# A nanobody against a putative gamma-glutamylcyclotransferase

The target was a putative gamma-glutamylcyclotransferase from Cellvibrionales, or possibly one domain of it. Its binding site, formed mainly by helices and loops, mixed aromatic and aliphatic side chains with many acidic ones.

Target sequence: MQAIFLYGSLMDTEIRRHVFADTVSPGQVRPAVARDHRTLTYPGETFPILVPQPGGLVQGEVLLSPNSEALARMAFYEGDEYGMAALNIELENGQQLTAHYNQASNEELPVTEPWCFHQWQRSERDTLVEMCRQYMHRCWGKMSVLEADAVWQELQSLRA

Starting nanobody: QVQLQESGGGLVQAGGSLRLSCTTSGLTSSIVAFSWFRQAPGEEREFVGAIYRSSGATDYADSVKGRFTISRDNAKNTFYLQMNSLKTEDTAVYYCAAVERPGLGPGSSRYYWGQGTQVTVSS

A model of the two together, with the target as the first chain:
């Protein structure tokens, strides 16, 4: 059984619904904790990076048993340039399992702020929900990720 | 610091061929791909194609598939757009770009652009 640890915007149910459409049911996503890790705000940006940190804790979610289309949609939306890494997670019932997470750039980073999902939801998500809807609708299954980036830039400029 | 410079544009007859070059410098580890775009007067910039930095995989807009090819020469820090079977509708300013994606999702993308080179296809 494949398990994907979610620690960023895909924890937002509306963004997740636009990315996955009907390929992921509500019961496939569960609260999950990753110990000895933390999320940090990427310097100068609003998105997180997941890093090892002894004693750290990340309250995230796990996507259980995604099918091949769900995985392809996730890779299209998030990119896959830095690959997946494994970590141990704990479900609400105490069950432990190995999950994988999609990595961001893993450069040596200066000290940066912790990333908080609920704070991000209050300040950033509303802008992204409609853009995510249009992006997936116009681009998924129709063009490459790099071609789709141009559509994202267009959508962003229209909102300015 | 990331810098790109196109060359090789010019006038060519329909059905002809032309090769554009893009010389790069100052690349960061977050640069993941190299891309070509084009822009005709009064139109928005249009994706032409891309080559991924690590895999060398290529992808192309439908309008150019089978006619255009992207390649790289890492020793020269240069990537190319070979354009064959040119049509008058291929007339545009062509831009090369380096694509940086440090994070997850399309909102993390940043583009570094060259200044552009004119390609004119006459009938």

Residues are numbered sequentially along each chain, rather than by an antibody scheme. The nanobody met the site with all three binding loops, chiefly CDR3, and with part of its framework. All structures and shifts in binding described here came from computation, not experiment. Each mutant was made from, and compared with, the working design, meaning the best one up to that point. Every change was to the nanobody.

1. Val32Ile altered a CDR1 residue resting against target Glu81. Pro102Leu altered a CDR3 residue that touched target Tyr42 and formed a backbone hydrogen bond with target Ser105. The mutant was predicted to bind more tightly and became the working design. Ile32 kept its contact, while Leu102 lost the hydrogen bond but reached target Phe47 as well as Tyr42. Fuller nonpolar coverage of these rings may have helped, though neither change was tested alone.

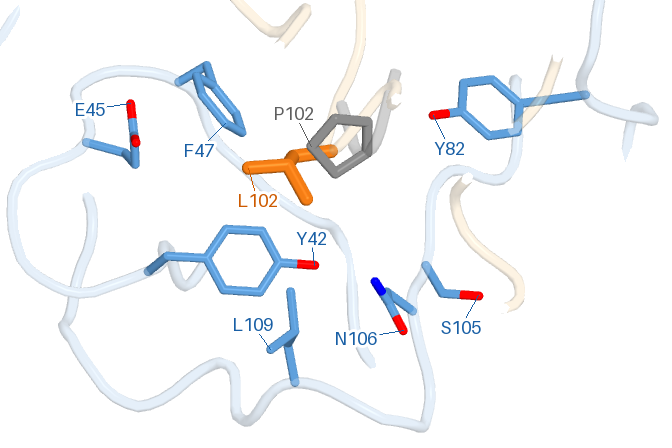
Pro102Leu near target Tyr42, Phe47 and Ser105, with the old side chain gray, the new one orange and target residues blue. In every panel, a dashed line is a polar contact in that particular model; the discussion ignores those that don't recur across predictions.

2. Thr28Arg replaced a CDR1 residue that grazed target Glu108, and Pro106Leu a CDR3 residue lying against target Tyr77, Tyr135 and Trp152. Predicted binding was essentially unchanged, so neither was kept. Arg28 lay along target Glu108 and Leu109, and Leu106 added target Leu128 and Cys132 to the aromatic contacts. This hydrophobic pocket apparently had room for leucine, but the extra contact brought no net gain.

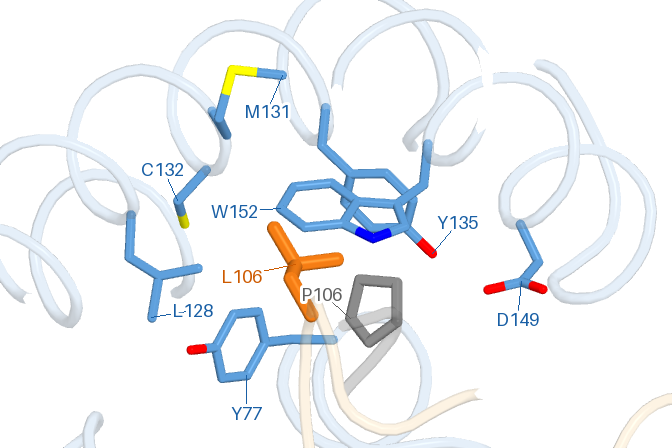
Pro106Leu among target Tyr77, Leu128, Cys132, Tyr135 and Trp152.

3. Ser29Arg, Pro106Val and Arg110His came together. Ser29 had hydrogen-bonded to target Glu108, Pro106 had occupied the aromatic pocket, and Arg110 in CDR3 had formed a salt bridge with target Glu45. Predicted affinity decreased. Arg29 made backbone hydrogen bonds to target Asn106 and Glu108, and His110 hydrogen-bonded to Glu45. Val106 traded packing against target Tyr77 for a backbone hydrogen bond, and its branched shape may have suited the pocket less well.

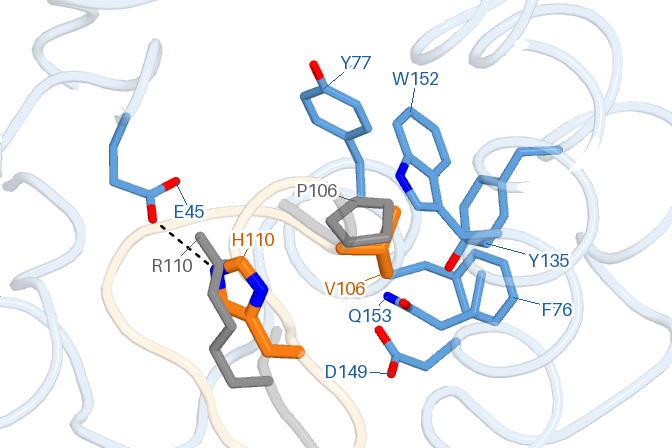
Pro106Val and Arg110His with target Glu45, Tyr77, Tyr135 and Trp152.

4. Leu102Pro restored proline beside target Tyr42 and Phe47, while Leu104Ala shortened a CDR3 side chain touching target Tyr7, Glu78, Tyr82, Asn102 and Ala104. The pair was predicted to be harmless but offered no reason to replace the working design. Pro102 touched both rings and regained the bond to target Ser105. The new alanine touched only Glu78, suggesting that bulk at position 104 was dispensable.

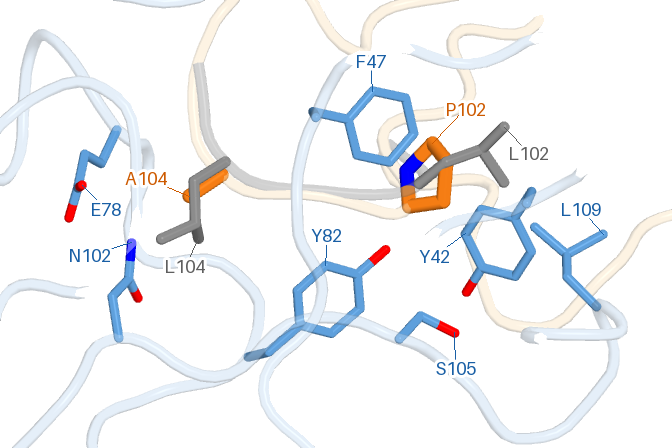
Leu102Pro and Leu104Ala near target Tyr42, Phe47, Glu78 and Asn102.

5. Ser54Arg changed a CDR2 residue with no lasting target contact, and Gly107Glu a CDR3 residue that only brushed target Phe47 and Trp152. This mutant was a better predicted binder, and both changes were carried forward. Arg54 also stayed clear of the target, whereas the new glutamate lay against target Leu128 and Trp152. Its methylene groups plausibly covered surface that glycine had left bare, although a long-range attraction between Arg54 and the acidic site could also have contributed.

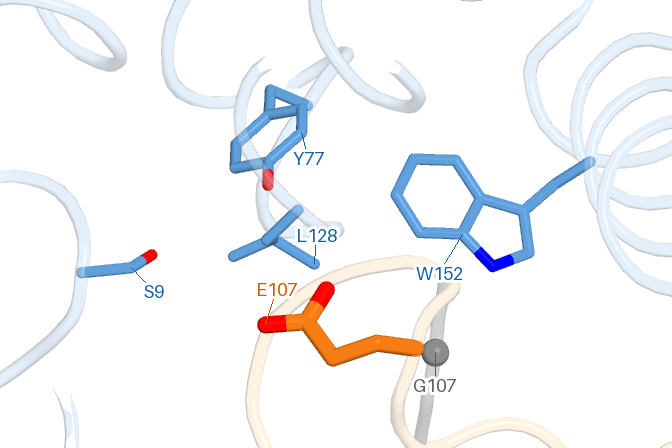
Gly107Glu beside target Leu128 and Trp152.

6. Tyr52Arg in CDR2 accompanied Val99Ile and Leu104Ser in CDR3. Tyr52 had rested on target Leu146, Val99 had skimmed target Asp149, and Leu104 had touched target Tyr7, Glu78 and Asn102. Predicted binding improved, making this the working design. Arg52 formed salt bridges with target Asp80 and Glu81, Ser104 hydrogen-bonded to Asn102 while still touching Glu78, and Ile99 remained marginal. Charge pairing with the acidic loop was an attractive explanation, but the arginine's share was not isolated.

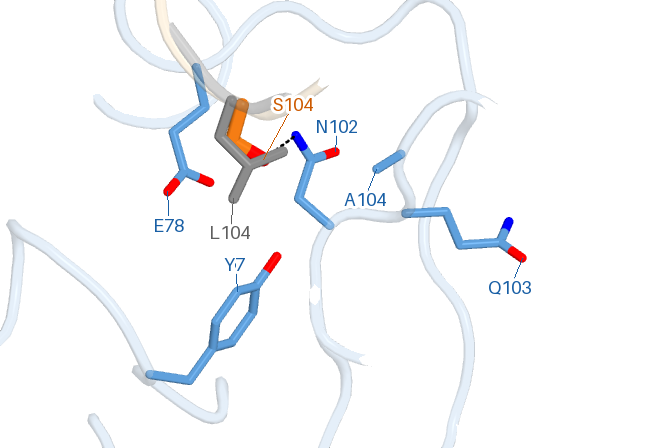
Leu104Ser near target Tyr7, Glu78 and Asn102.

7. Ile99Asp changed a residue at the fringe of target Leu146 and Asp149. Arg101Thr removed a CDR3 arginine that formed a salt bridge with Asp149 and hydrogen bonds to target Tyr82 and the backbone of Glu78. The mutant was predicted to bind more weakly. Thr101 held on to Tyr82 but lost the other partners, and Asp99 sat close to Asp149. Exchanging attraction for repulsion at this carboxylate probably accounted for the loss.

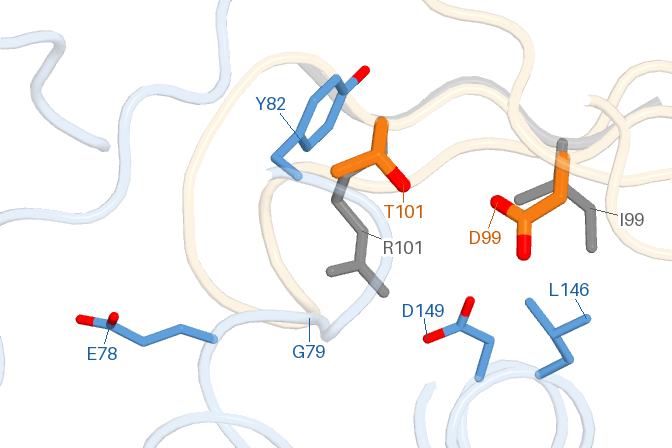
Arg101Thr and Ile99Asp near target Glu78, Tyr82 and Asp149.

8. Ser104Leu returned leucine to the position touching target Glu78 and hydrogen-bonding to target Asn102, and Arg110Lys altered the partner of target Glu45. Predicted affinity stayed about level, and the working design stood. Leu104 replaced the hydrogen bond with packing against target Tyr7 and Asn102, while Lys110 found no stable partner. Unless the effects cancelled, neither the serine's bond nor the Glu45 salt bridge mattered much.

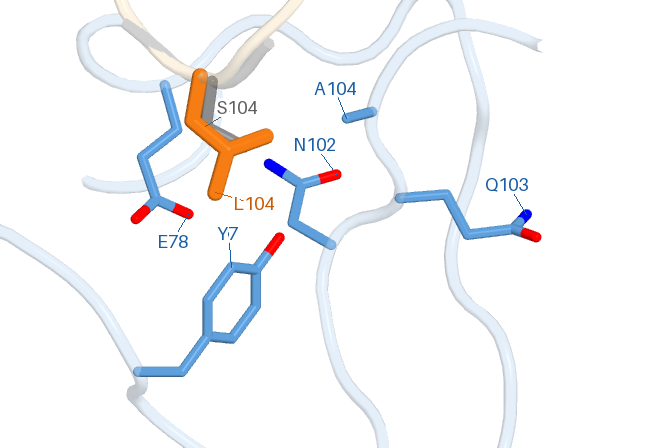
Ser104Leu beside target Tyr7, Glu78 and Asn102.

9. Ala57Gly, at a CDR2 position without persistent target contact, was paired with Arg110Lys, again at the salt bridge to target Glu45. The changes were predicted to be harmless, with no gain, and were not adopted. Neither new residue engaged the target steadily. Losing the salt bridge again without penalty strengthened the inference that it was dispensable.

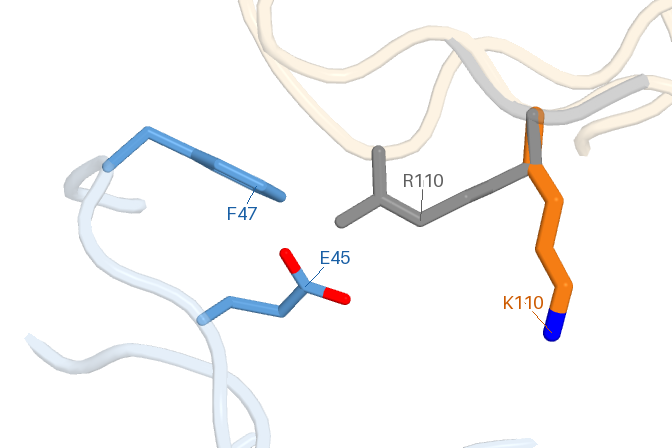
Arg110Lys near target Glu45 and Phe47.

10. Asp59Ala, Ser104Asp and Ser108Gly altered a CDR2 contact with target Ser144 and CDR3 contacts with target Glu78, Asn102 and Phe47. The result was a far poorer predicted binder. Ala59 touched target Leu146 instead of Ser144, and Gly108 nearly lost Phe47. Asp104 hydrogen-bonded to target Tyr7 but placed its charge next to Glu78. Since leucine, alanine and serine had all been tolerated there, repulsion was a likely cause, possibly compounded by the other changes.

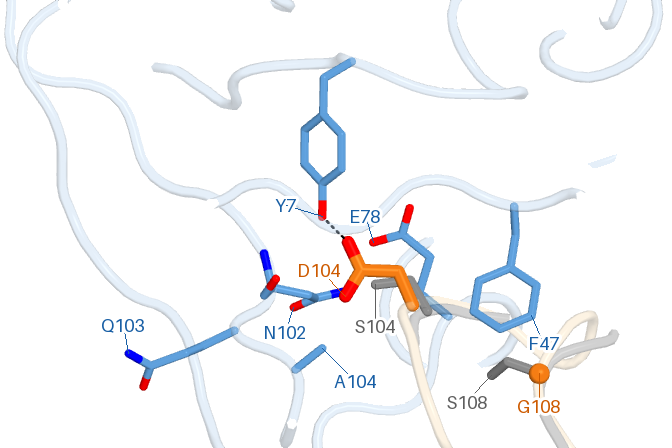
Ser104Asp and Ser108Gly near target Tyr7, Phe47, Glu78 and Asn102.

11. Asp59Thr changed the residue against target Ser144, and Glu107Tyr the one against target Phe47, Leu128 and Trp152. Predicted binding was reduced. Thr59 added a hydrogen bond to Ser144, and Tyr107 kept the same neighbors as the glutamate, so the contacts did not explain the decline.

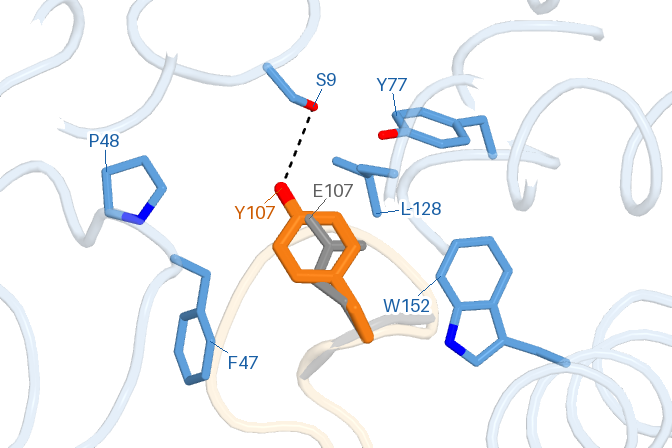
Glu107Tyr among target Phe47, Leu128 and Trp152.

12. Leu102Pro, at the contact with target Tyr42, Phe47 and Ser105, was combined with Pro106Arg in the pocket of target Tyr77, Tyr135 and Trp152. Together they were predicted to be harmful. Pro102 lost Tyr42. Arg106 gained a salt bridge with target Asp149 and hydrogen bonds to Tyr135 and the target backbone, but nanobody Arg52 lost its bridge to target Asp80. The new bonds may not have repaid the cost of burying a charge among aromatic rings.

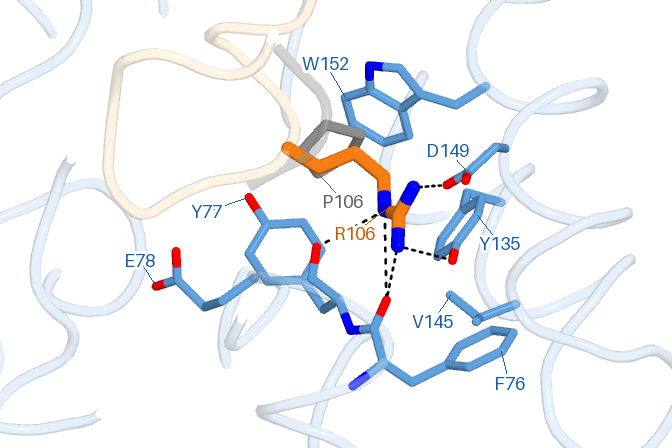
Pro106Arg with target Tyr77, Tyr135, Asp149 and Trp152.

13. Ser30Asp replaced a CDR1 residue hydrogen-bonded to target Tyr82 and Glu107. Gly103Val added a side chain in CDR3 where glycine lightly touched target Phe47, Ile49, Glu78 and Ala104. Predicted affinity fell sharply. Asp30 hydrogen-bonded to target Ser105 but faced the like charge of target Glu107. Val103 pressed against Phe47, Ile49 and Ala104, while nanobody Ser104 lost its bond to target Asn102 and Pro106 left target Tyr77. Both repulsion and a displaced loop were plausible causes.

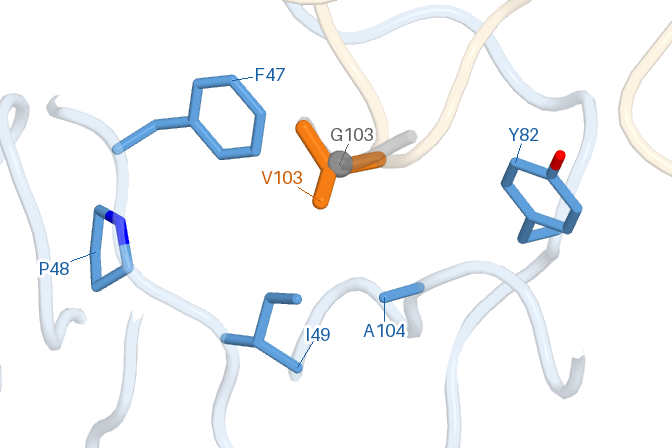
Gly103Val near target Phe47, Ile49, Tyr82 and Ala104.

14. Gly103Val, again beside target Phe47, Ile49 and Ala104, was joined by Ile32Val at the contact with target Glu81 and Tyr82. This mutant was predicted to bind much more weakly. Val32 kept both neighbors. Val103 packed as in the previous mutant, and nanobody Ser104 again lost its hydrogen bond, while Pro106 lost target Tyr135. The shared valine was the likelier culprit, perhaps because the loop needed glycine's small size or backbone freedom.

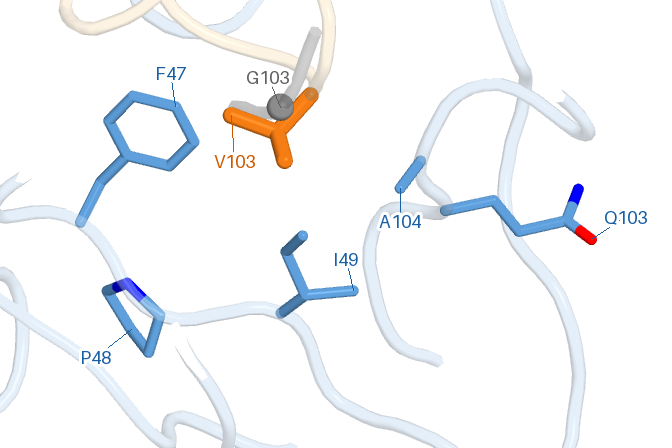
Gly103Val with target Phe47, Ile49, Gln103 and Ala104.

15. Ile32Lys changed the residue against target Glu81 and Tyr82, and Arg110Tyr the one paired with target Glu45. Predicted binding was greatly reduced. Lys32 touched Glu81 without forming a salt bridge and lost Tyr82, as did nanobody Ser30. Tyr110 lay against Glu45 and hydrogen-bonded to it. Position 32 may have needed nonpolar packing despite the nearby acid, although tyrosine's bulk at 110 could also have hurt.

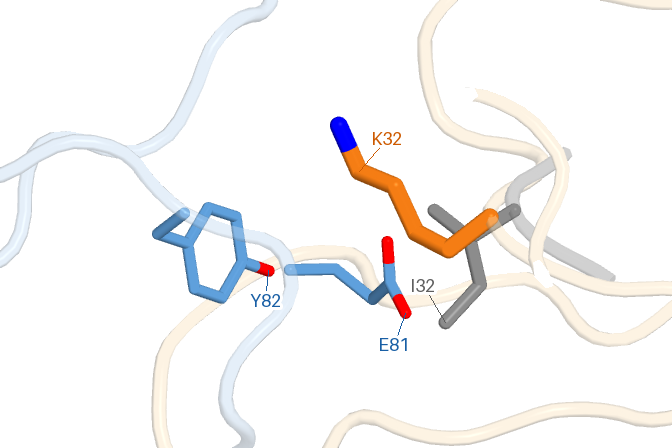
Ile32Lys beside target Glu81 and Tyr82.

16. Gly105Ile, Ser108Ile and Arg110Tyr all lay in CDR3. Gly105 had made a backbone hydrogen bond with target Glu78, Ser108 had touched target Phe47, and Arg110 had paired with target Glu45. The mutant was a much poorer predicted binder, and no reliable bound arrangement emerged, leaving its contacts unknown. The bulky replacements may have kept the loop from seating, but none could be singled out.

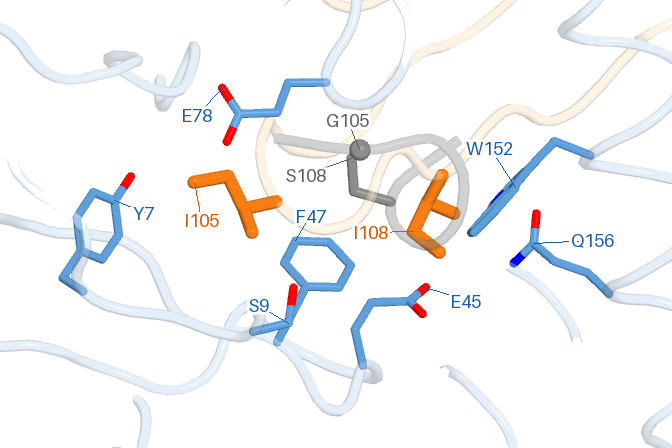
Gly105Ile and Ser108Ile near target Tyr7, Phe47, Glu78 and Trp152.

The best design overall was mutant 6, which carried Val32Ile, Tyr52Arg, Ser54Arg, Val99Ile, Pro102Leu, Leu104Ser and Gly107Glu. It was predicted to bind far more tightly than the starting nanobody, with a confidently modelled interface.

Final nanobody: QVQLQESGGGLVQAGGSLRLSCTTSGLTSSIIAFSWFRQAPGEEREFVGAIRRRSGATDYADSVKGRFTISRDNAKNTFYLQMNSLKTEDTAVYYCAAIERLGSGPESSRYYWGQGTQVTVSS

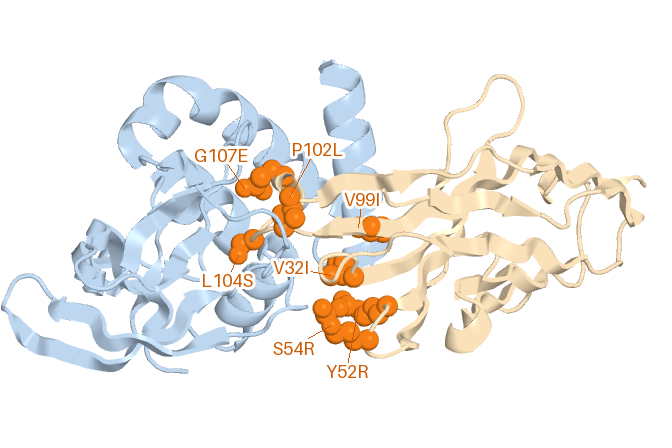
The final complex, with the target pale blue, the nanobody pale orange and side chains differing from the start as orange spheres.

The predictions favored a CDR3 that fitted closely against the target's aromatic residues: leucine at 102 against Tyr42 and Phe47, proline or leucine at 106 among Tyr77, Tyr135 and Trp152, and glutamate at 107 along Leu128 and Trp152. They favored keeping glycine at 103 and, less certainly, at 105. Around this core, they favored arginines at 52 and 101 facing target Asp80, Glu81 and Asp149, and a branched nonpolar residue at 32 against target Tyr82. Position 104 accepted uncharged side chains of different sizes, and 110 accepted arginine or lysine. Nanobody Phe37, Phe47 and Ala50, never varied, covered target Leu146, Glu147 and Ala150.

Although changes were always tested in combination, the predictions argued against aspartate at 30, 99 or 104 beside target carboxylates, positive charge at 32 or 106, and bulk in place of the glycines at 103 and 105. Matching charge and preserving the loop's fit appeared to matter more than simply adding contacts.